Designing a minibinder against bacterial isopentenyl-diphosphate Delta-isomerase

A site that combines a beta strand with neighbouring helices and loops poses a mixed chemical problem. Backbone groups need hydrogen-bond partners, oily side chains favor shelter from water, and charged ones are costly to bury. Here a 65-residue minibinder meets such a site on bacterial isopentenyl-diphosphate Delta-isomerase, an enzyme of isoprenoid biosynthesis.

Target sequence: MDEMLILVDKYDNPIGSAGKMDVHQKGMLHRAFSIFVFDKKGNLLLQKRAATKYHSAGLWTNSCCGHPRVGESLDTAAHRRLGEEMGFDCPLKKVLSFIYHATLPNTLIEYDHVFIGQFDKEPIINSDEVSDYKWVNPLKLRGLINKAPGEYTVWFREIINGLSNQDIKDWQRQL

Starting binder: MIKVEFEISPDGRYYAHLIKILDEGRRVEVVFPLELKNKEELNLLKSMSNDDVWEYAKEKEKIPF

Predicted structure:
């Protein structure tokens, strides 16, 4: 069953819908979200994408990503996918949006909305979507990524490398 | 490499789209849409270099990069 995604223009106005496979095969800009979850110690929760994922299978990335369904708000979708992939929920706050455009090896063109949250217990991952998880000190993460960049998704590497230590602390302060 | 493109949306909103090309071989880029207050702000930013627009956006929106 092909999931229907919300197509948007570059101003995040809804302009239609299309099936997930068509969206990625034809390179259609669509609405998406990314979630970064921290614990009380300030560690960031990473997930390892399952081997069956369409994009970046088997790579480490932020806590959760997904798409709102047609008729579903971003907030509702973010909470739904967090529960489905990682087995928990928490309050979420939107901190950033941007358009991510990558056409190789697989097309990914998304209007991404970034949320942060806090959770102090261990997730219960859905092994159909997520193969592993870990808590990492985000202030050391840039170094870890630079030593082994091929183990992380491109979007995650670029977000982390673009964040200063102060940017990360500012996000954590909002929680 | 960074680029800035200025646009007016179909419903009349002003934007600066800040583009950072991450990997030209894989065609990977990130675009930060910056909604501008009015035409005066648009014209101000159009008079700036790309680097200065980027610094303006970092101060205004706390964007990374």
């Amino acid at each position: 069953m092909d999931e229907m995604l919300i197509l948007v223009d570059k101003y995040d106005n809804p302009i239609g819908s299309a099936g997930k496979m068509d969206v990625h095969q034809k390179g259609m800009l669509h609405r998406a979200f990314s979630i970064f979850v921290f614990d009380k110690k300030g560690n960031l929760l990473l997930q390892k994408r399952a081997a069956t994922k369409y994009h970046s299978a088997g790579l480490w990335t932020n806590s959760c990503c997904g798409h709102p369904r047609v008729g579903e708000s971003l907030d509702t979708a973010a909470h739904r996918r967090l529960g489905e992939e990682m087995g928990f929920d928490c309050p979420l706050k939107k901190v950033l949006s941007f358009i991510y455009h990558a056409t190789l090896p697989n097309t990914l063109i998304e209007y991404d909305h970034v949320f942060i949250g806090q959770f102090d217990k261990e997730p219960i991952i859905n092994s159909d979507e997520v193969s592993d998880y870990k808590w990492v000190n985000p202030l050391k993460l840039r170094g870890l990524i630079n030593k082994a960049p091929g183990e992380y998704t491109v979007w995650f590497r670029e977000i982390i490398n673009g964040l200063s230590n102060q940017d990360i602390k500012d996000w954590q302060r909002q929680l | 490499m960074i680029k800035v493109e200025f646009e007016i949306s179909p419903d009349g909103r002003y934007y600066a789209h800040l583009i950072k090309i991450l990997d030209e071989g894989r065609r990977v880029e990130v675009v930060f849409p910056l909604e501008l207050k009015n035409k005066e702000e648009l014209n101000l930013l159009k008079s700036m270099s790309n680097d200065d627009v980027w610094e303006y956006a970092k101060e205004k929106e706390k964007i990374p990069f």

All structures and binding effects described here are computed estimates, which only experiments could confirm.

In the starting model, the binder's third strand pairs with the target strand at Ile99 and His101. Its first two strands face target Lys10 and Tyr11, and its tail lies against target Glu158, Gly162 and Leu163. Each step makes one or two changes to the binder and is compared with the baseline, the best design so far.

Step 1. Binder Glu29, in the third strand, shares a backbone hydrogen bond with target His101 and rests against it. What would you expect E29W to do to binding, if anything?

Prediction: Probably nothing, and the baseline stays. Tryptophan keeps both interactions and finds no new partner, which suggests that the backbone matters more here than the side chain.

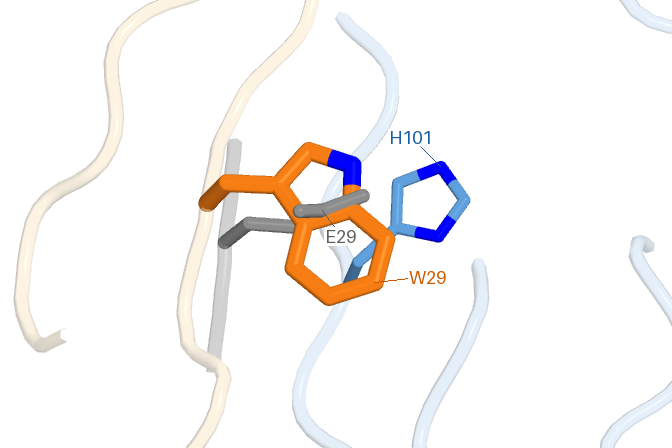
E29W beside target His101, with the old side chain in gray, the new one in orange and the target in blue. Only one of the repeated predictions is pictured each time, with dashes for its possible hydrogen bonds; some don't hold up in repeat predictions, and the text doesn't count them.

Step 2. Binder Ile8, in the first strand, only grazes target Tyr11, while binder Val31, in the third, meets target Ile99 through both backbone and side chain. How does predicted binding shift, if at all, with I8F/V31N?

Prediction: It shifts downward, so both changes are dropped. Phe8 has no lasting target contact, and Asn31 still pairs with Ile99. Binder Arg26 gains a backbone bond to target Leu104, but binder Arg13 and His17 lose contacts with target Asn13 and Tyr11, respectively. Polar asparagine may suit a strand beside isoleucine less well than valine does, although either change could be responsible.

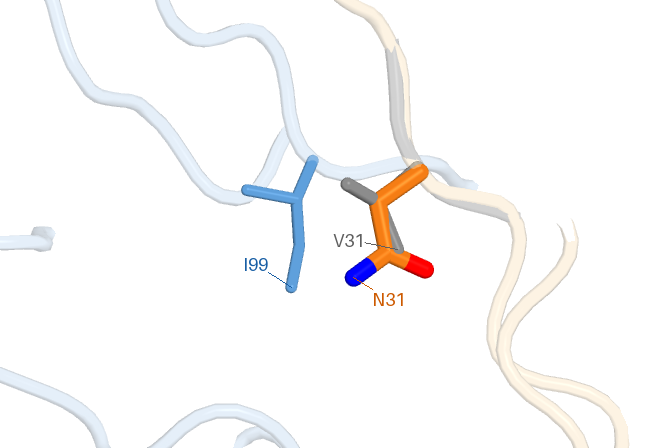
V31N beside target Ile99.

Step 3. Binder His17, in the second strand, lies against target Lys10 and Tyr11, and binder Val30, in the third, against target Phe98. True or false: H17E/V30W is predicted to bind less tightly than the baseline.

Prediction: True, and the baseline stands. Glu17 forms a salt bridge with Lys10 but leaves Tyr11, while Trp30 reaches beyond Phe98 to target Ile159 and Gly162. Binder Pro10 and Glu29 lose their packing, and the tail loses its backbone bond to Gly162. The new contacts may come at the expense of the surrounding fit.

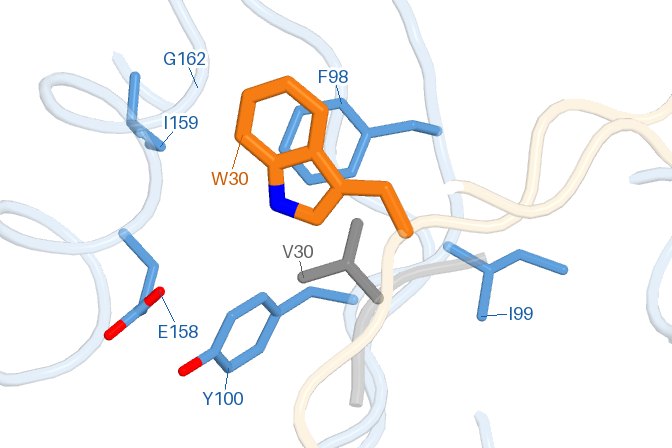
V30W among target Phe98, Tyr100, Ile159 and Gly162.

Step 4. Binder Ser9, in the first strand, sits against target Tyr11. Would S9D strengthen the modelled grip?

Prediction: No, it weakens the grip, and serine stays. Aspartate still touches Tyr11, so the contacts do not explain the loss. A larger, charged group may be harder to accommodate beside the ring.

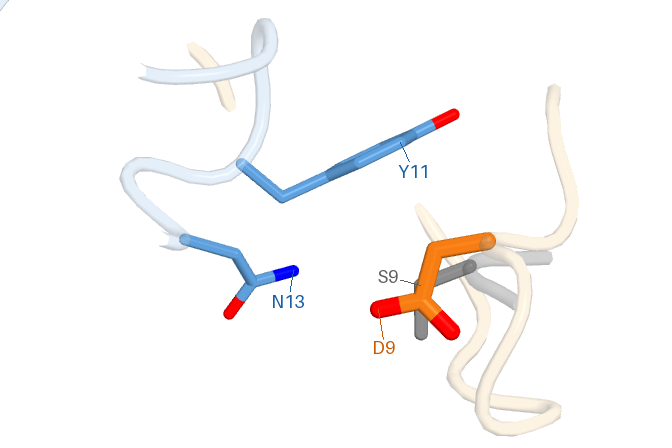
S9D near target Tyr11 and Asn13.

Step 5. Binder Val31 pairs with target Ile99, while Ile63, in the binder's tail, has no stable target partner. What is the expected effect of V31F/I63V?

Prediction: It is expected to diminish binding, and neither change is kept. Phe31 holds on to Ile99 and also reaches target His101, but binder Glu29 stops packing there and the tail's bond to target Gly162 disappears. The ring may displace its neighbour, though I63V could also contribute.

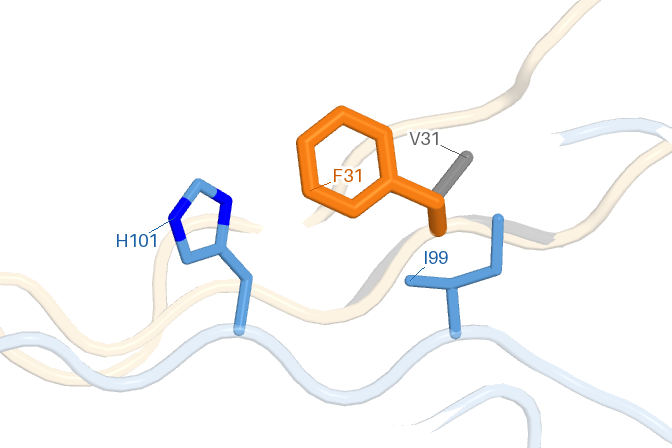
V31F beside target Ile99 and His101.

Step 6. Binder Arg26, in a loop, makes no persistent target contact, and binder Val28, in the third strand, leans on target Tyr100. Is R26Y/V28I a predicted gain-of-affinity pair?

Prediction: No, affinity is about unchanged, so the baseline remains. Tyr26 bonds to the backbone of target Leu104 and touches target Pro105, while Ile28 adds target Ala102. Binder Asp23, however, now lies near target Glu158, and repulsion between the acids may offset those gains.

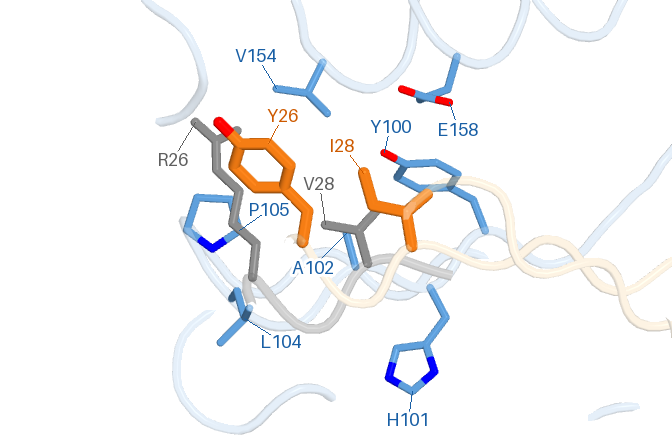
R26Y/V28I with target Tyr100, Ala102, Leu104, Pro105 and Glu158.

Step 7. The small side chain of binder Ser9 rests on target Tyr11. What would you expect S9Y to do to the strength of binding?

Prediction: Probably weaken it greatly, and the change is discarded. The binder can no longer be placed reliably, so no new contacts can be described. Together with S9D, this suggests little room for anything larger than serine.

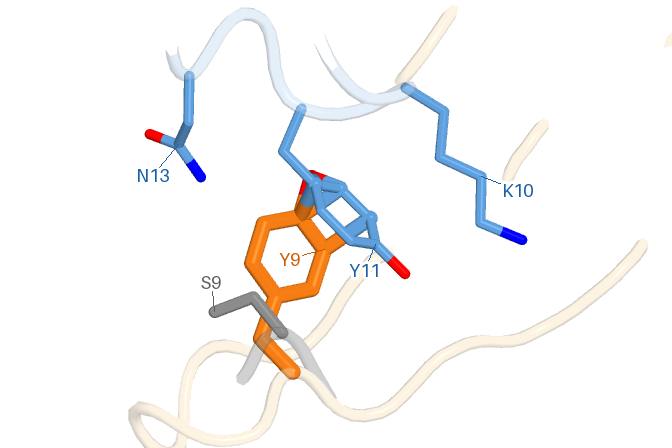
S9Y with target Lys10, Tyr11 and Asn13.

Step 8. Binder Arg13, in the second strand, hydrogen-bonds to target Asn13, and binder Val31 lies alongside target Ile99. Which way, if either, does R13P/V31M shift predicted binding?

Prediction: Downward, leaving the baseline in place. Pro13 loses the hydrogen bond. Met31 keeps Ile99 and reaches target Lys10, and binder Arg27 settles against target Thr103, but binder Glu7, Ser9 and Pro10 lose packing on the target's Lys10 and Tyr11. Proline may distort the strand, or methionine may crowd that target loop.

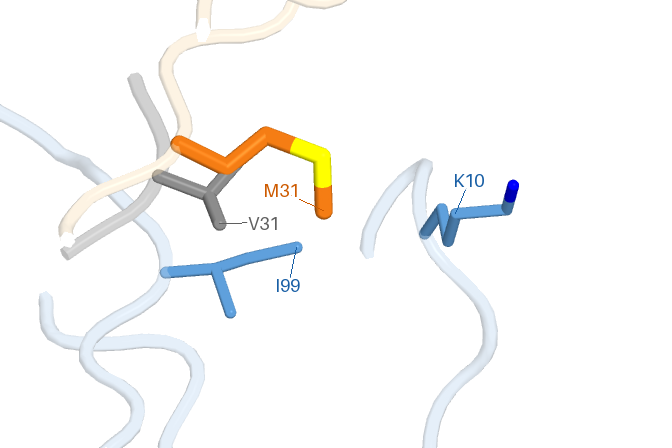
V31M with target Lys10 and Ile99.

Step 9. Binder Gly25, in a loop, has no regular target contact, and binder Arg27, in the third strand, merely brushes target His101, Ala102 and Thr103. True or false: G25E/R27G is predicted to bind less tightly than the baseline.

Prediction: False; it binds more tightly and becomes the baseline. Both new residues touch the target only lightly. Between them, however, binder Arg26 now makes backbone bonds to target Thr103 and Leu104 and rests against Leu104. The pair may let the loop adopt a shape that extends the strand pairing.

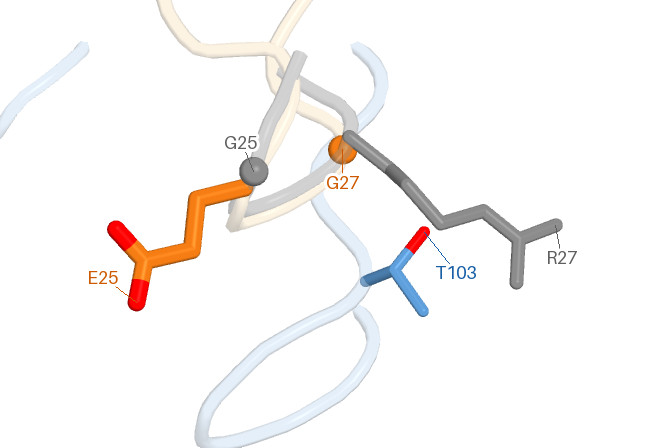
G25E/R27G near target Thr103.

Step 10. Binder His17 touches target Lys10 and Tyr11, while binder Arg26 holds target Thr103 and Leu104. Would H17R/R26T strengthen the modelled grip?

Prediction: No, it weakens the grip sharply and is set aside. Arg17 leaves Tyr11 and puts a positive charge beside Lys10. Thr26 keeps the backbone bonds but not the packing on Leu104. Binder Val31 also loses its packing on target Ile99, and the tail its bond to target Gly162. Repulsion and lost packing may both contribute.

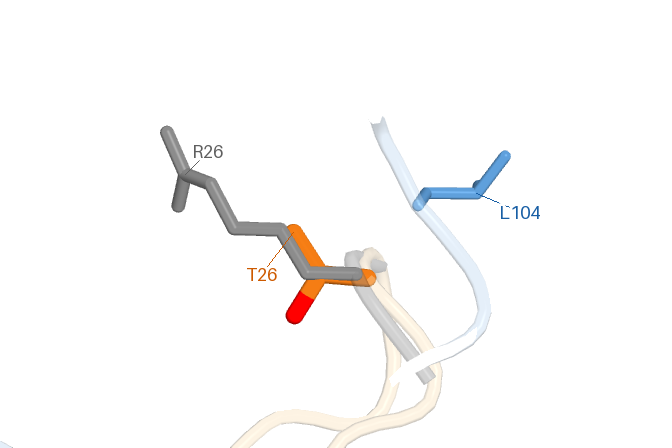
R26T beside target Leu104, with the old binder laid onto the new pose.

Step 11. Binder Arg26 bonds to target Thr103 and Leu104 through its backbone and lies against Leu104. What is the expected effect of R26L?

Prediction: It is expected to enhance binding, and it joins the baseline. Leu26 preserves those contacts and adds target Val154, so a nonpolar side chain probably suits this oily patch. The gain comes even though binder Asp23 approaches target Glu158 and binder Arg13 and Phe65 lose contacts.

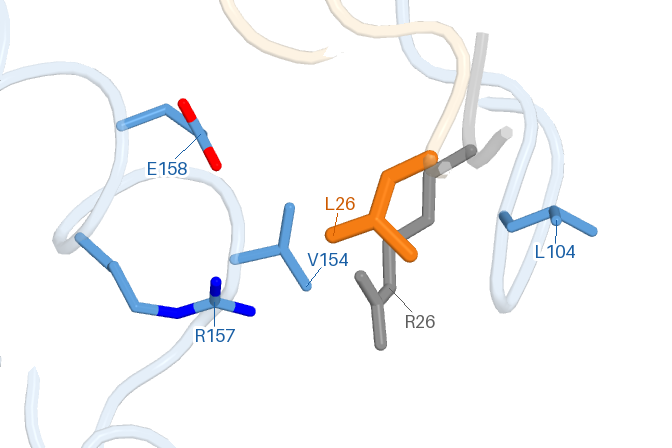
R26L with target Leu104, Val154, Arg157 and Glu158, with the old binder laid onto the new pose.

Step 12. Binder Ser9 touches target Tyr11, and binder Leu26 nestles against target Leu104 and Val154. Does S9I/L26N bring a predicted gain of affinity?

Prediction: No, it reduces affinity and is not kept. Asn26 retains the backbone bonds and Leu104 but loses Val154. Ile9 still meets Tyr11, and binder His17 gains a hydrogen bond there, while binder Glu7 and Pro10 lose packing. Extra bulk at binder position 9 and polarity at 26 are both plausible costs.

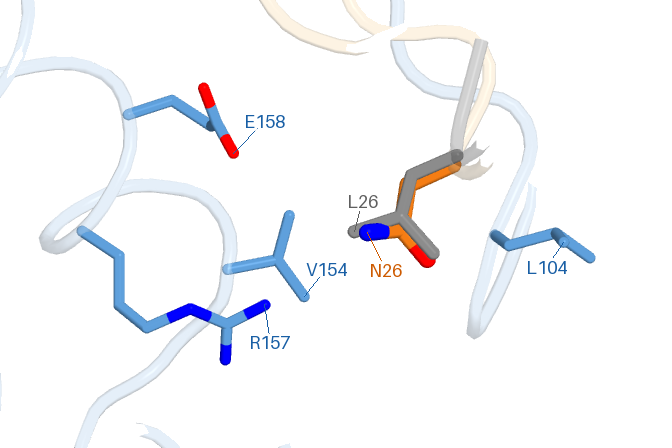
L26N with target Leu104, Val154, Arg157 and Glu158.

Step 13. Binder Glu7, in the first strand, forms a salt bridge with target Lys10 and a hydrogen bond with target Tyr11. Binder Asp23, in the second, sits near target Glu158. How does predicted binding shift with E7N/D23N?

Prediction: It shifts upward, and both changes are carried forward. Asn23 hydrogen-bonds to Glu158 and rests against it. Asn7 trades the salt bridge for a hydrogen bond to Lys10 and lies on Tyr11, while binder Ile8 and His17 gain hydrogen bonds to that same target loop. Relief of repulsion and a closer loop fit are both possible causes, and this step cannot separate them.

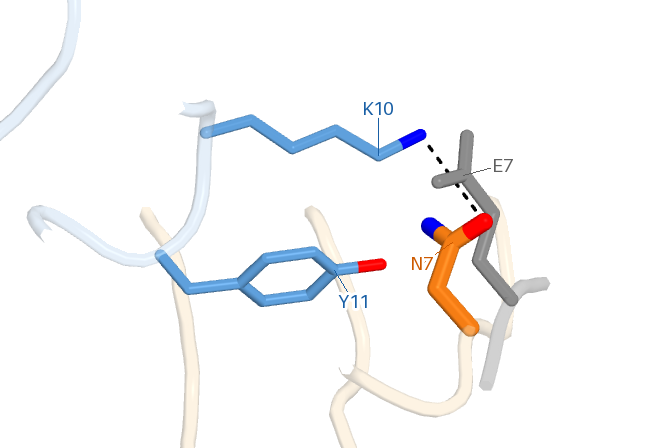
E7N beside target Lys10 and Tyr11.

Step 14. Binder Tyr15, in the second strand, presses on target Tyr11, and binder Glu29 pairs with target His101. What would you expect Y15S/E29P to do to binding?

Prediction: Probably weaken it severely, so the baseline holds. No reliable bound arrangement emerges. Proline lacks the backbone NH used in strand pairing, and serine removes an aromatic neighbour of Tyr11; either could undo the fit.

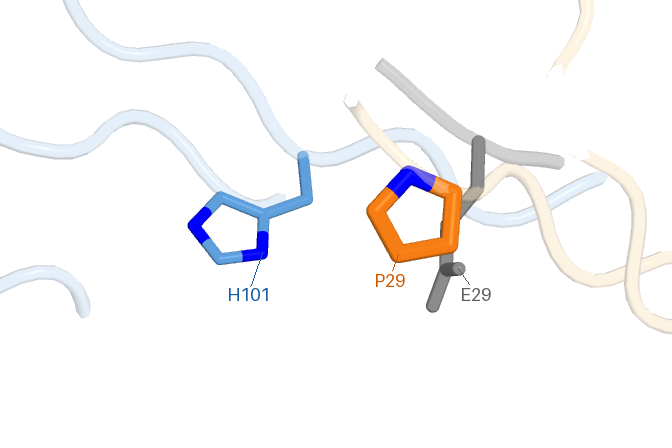
E29P beside target His101.

Step 15. Binder Leu18, in the second strand, has no sustained target contact, while binder Val30 touches target Phe98. True or false: L18I/V30I is predicted to bind less tightly than the baseline.

Prediction: False; it binds more tightly and becomes the baseline. Ile30 spans target Phe98 and Tyr100, while Ile18 still has no steady partner. The added packing may help, as may isoleucine's preference for strands at position 18.

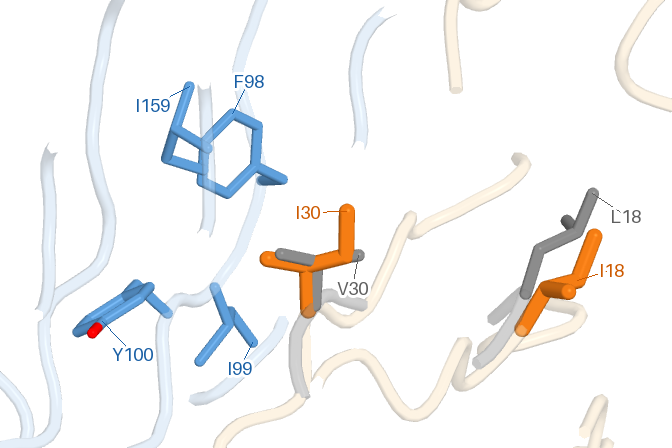
L18I/V30I with target Phe98, Ile99, Tyr100 and Ile159.

Step 16. Binder Glu29 pairs with target His101, and binder Ile30 touches target Phe98 and Tyr100. Would E29Q/I30V strengthen the modelled grip?

Prediction: No, binding stays roughly where it was, and the baseline is retained. Gln29 keeps the His101 interactions, while Val30 gives up Tyr100. Unless glutamine compensates, that contact is worth little, and L18I may have mattered in the previous step.

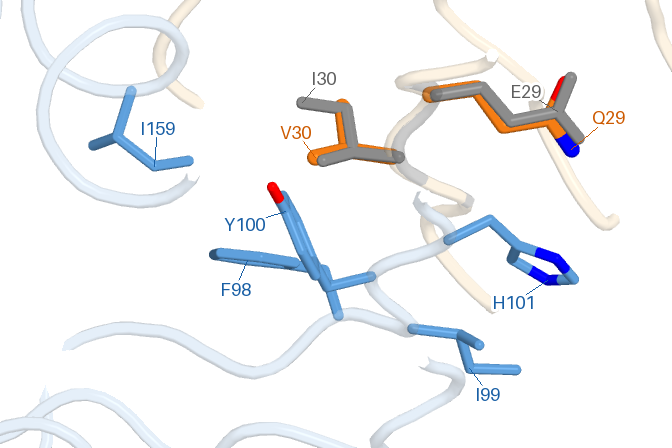
E29Q/I30V with target Phe98, Tyr100 and His101.

The best design comes from step 15 and carries E7N/L18I/D23N/G25E/R26L/R27G/V30I. It is predicted to bind far better than the starting binder, with a confidently modelled interface.

Final binder: MIKVEFNISPDGRYYAHIIKILNEELGVEIVFPLELKNKEELNLLKSMSNDDVWEYAKEKEKIPF

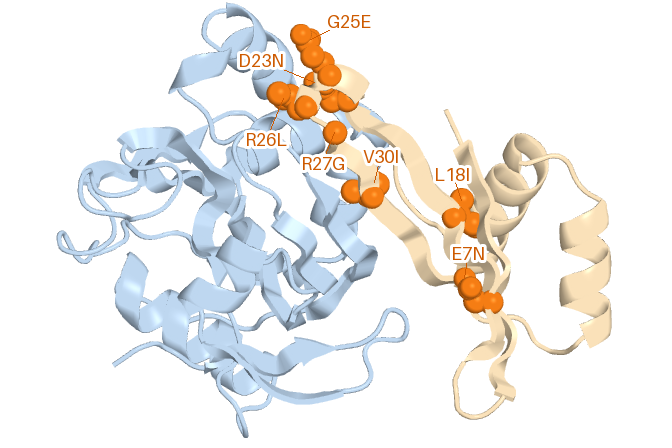
The final complex, with the target in pale blue, the binder in pale orange and the side chains that differ from the start as orange spheres.

The predictions favor a binder whose backbone pairs with target Ile99, His101, Thr103 and Leu104, using binder positions 31, 29, 27 and 26. Position 29 accepts glutamate, tryptophan or glutamine. Valine or isoleucine suits position 30, over target Phe98, and every design that replaces binder Val31 fares worse, though each carries another change. Binder Glu25 and Gly27 help as a pair. Leucine is favored at 26, although its packing on target Leu104 and Val154 does not persist in the final model.

Around target Lys10 and Tyr11, the predictions favor keeping the binder's small Ser9 and the rings of Tyr15 and His17. Neutral asparagines at binder positions 7 and 23 are favored together, offering hydrogen bonds to target Lys10 and Glu158. Binder Phe32, Pro64 and Phe65 cover the nonpolar surface around target Leu96, Phe98, Ile159 and Leu163. The clearest thing to avoid is a larger side chain at position 9. Paired changes also argue against proline in the strands, bulky rings at 30 or 31, and like charges beside target Lys10 or Glu158.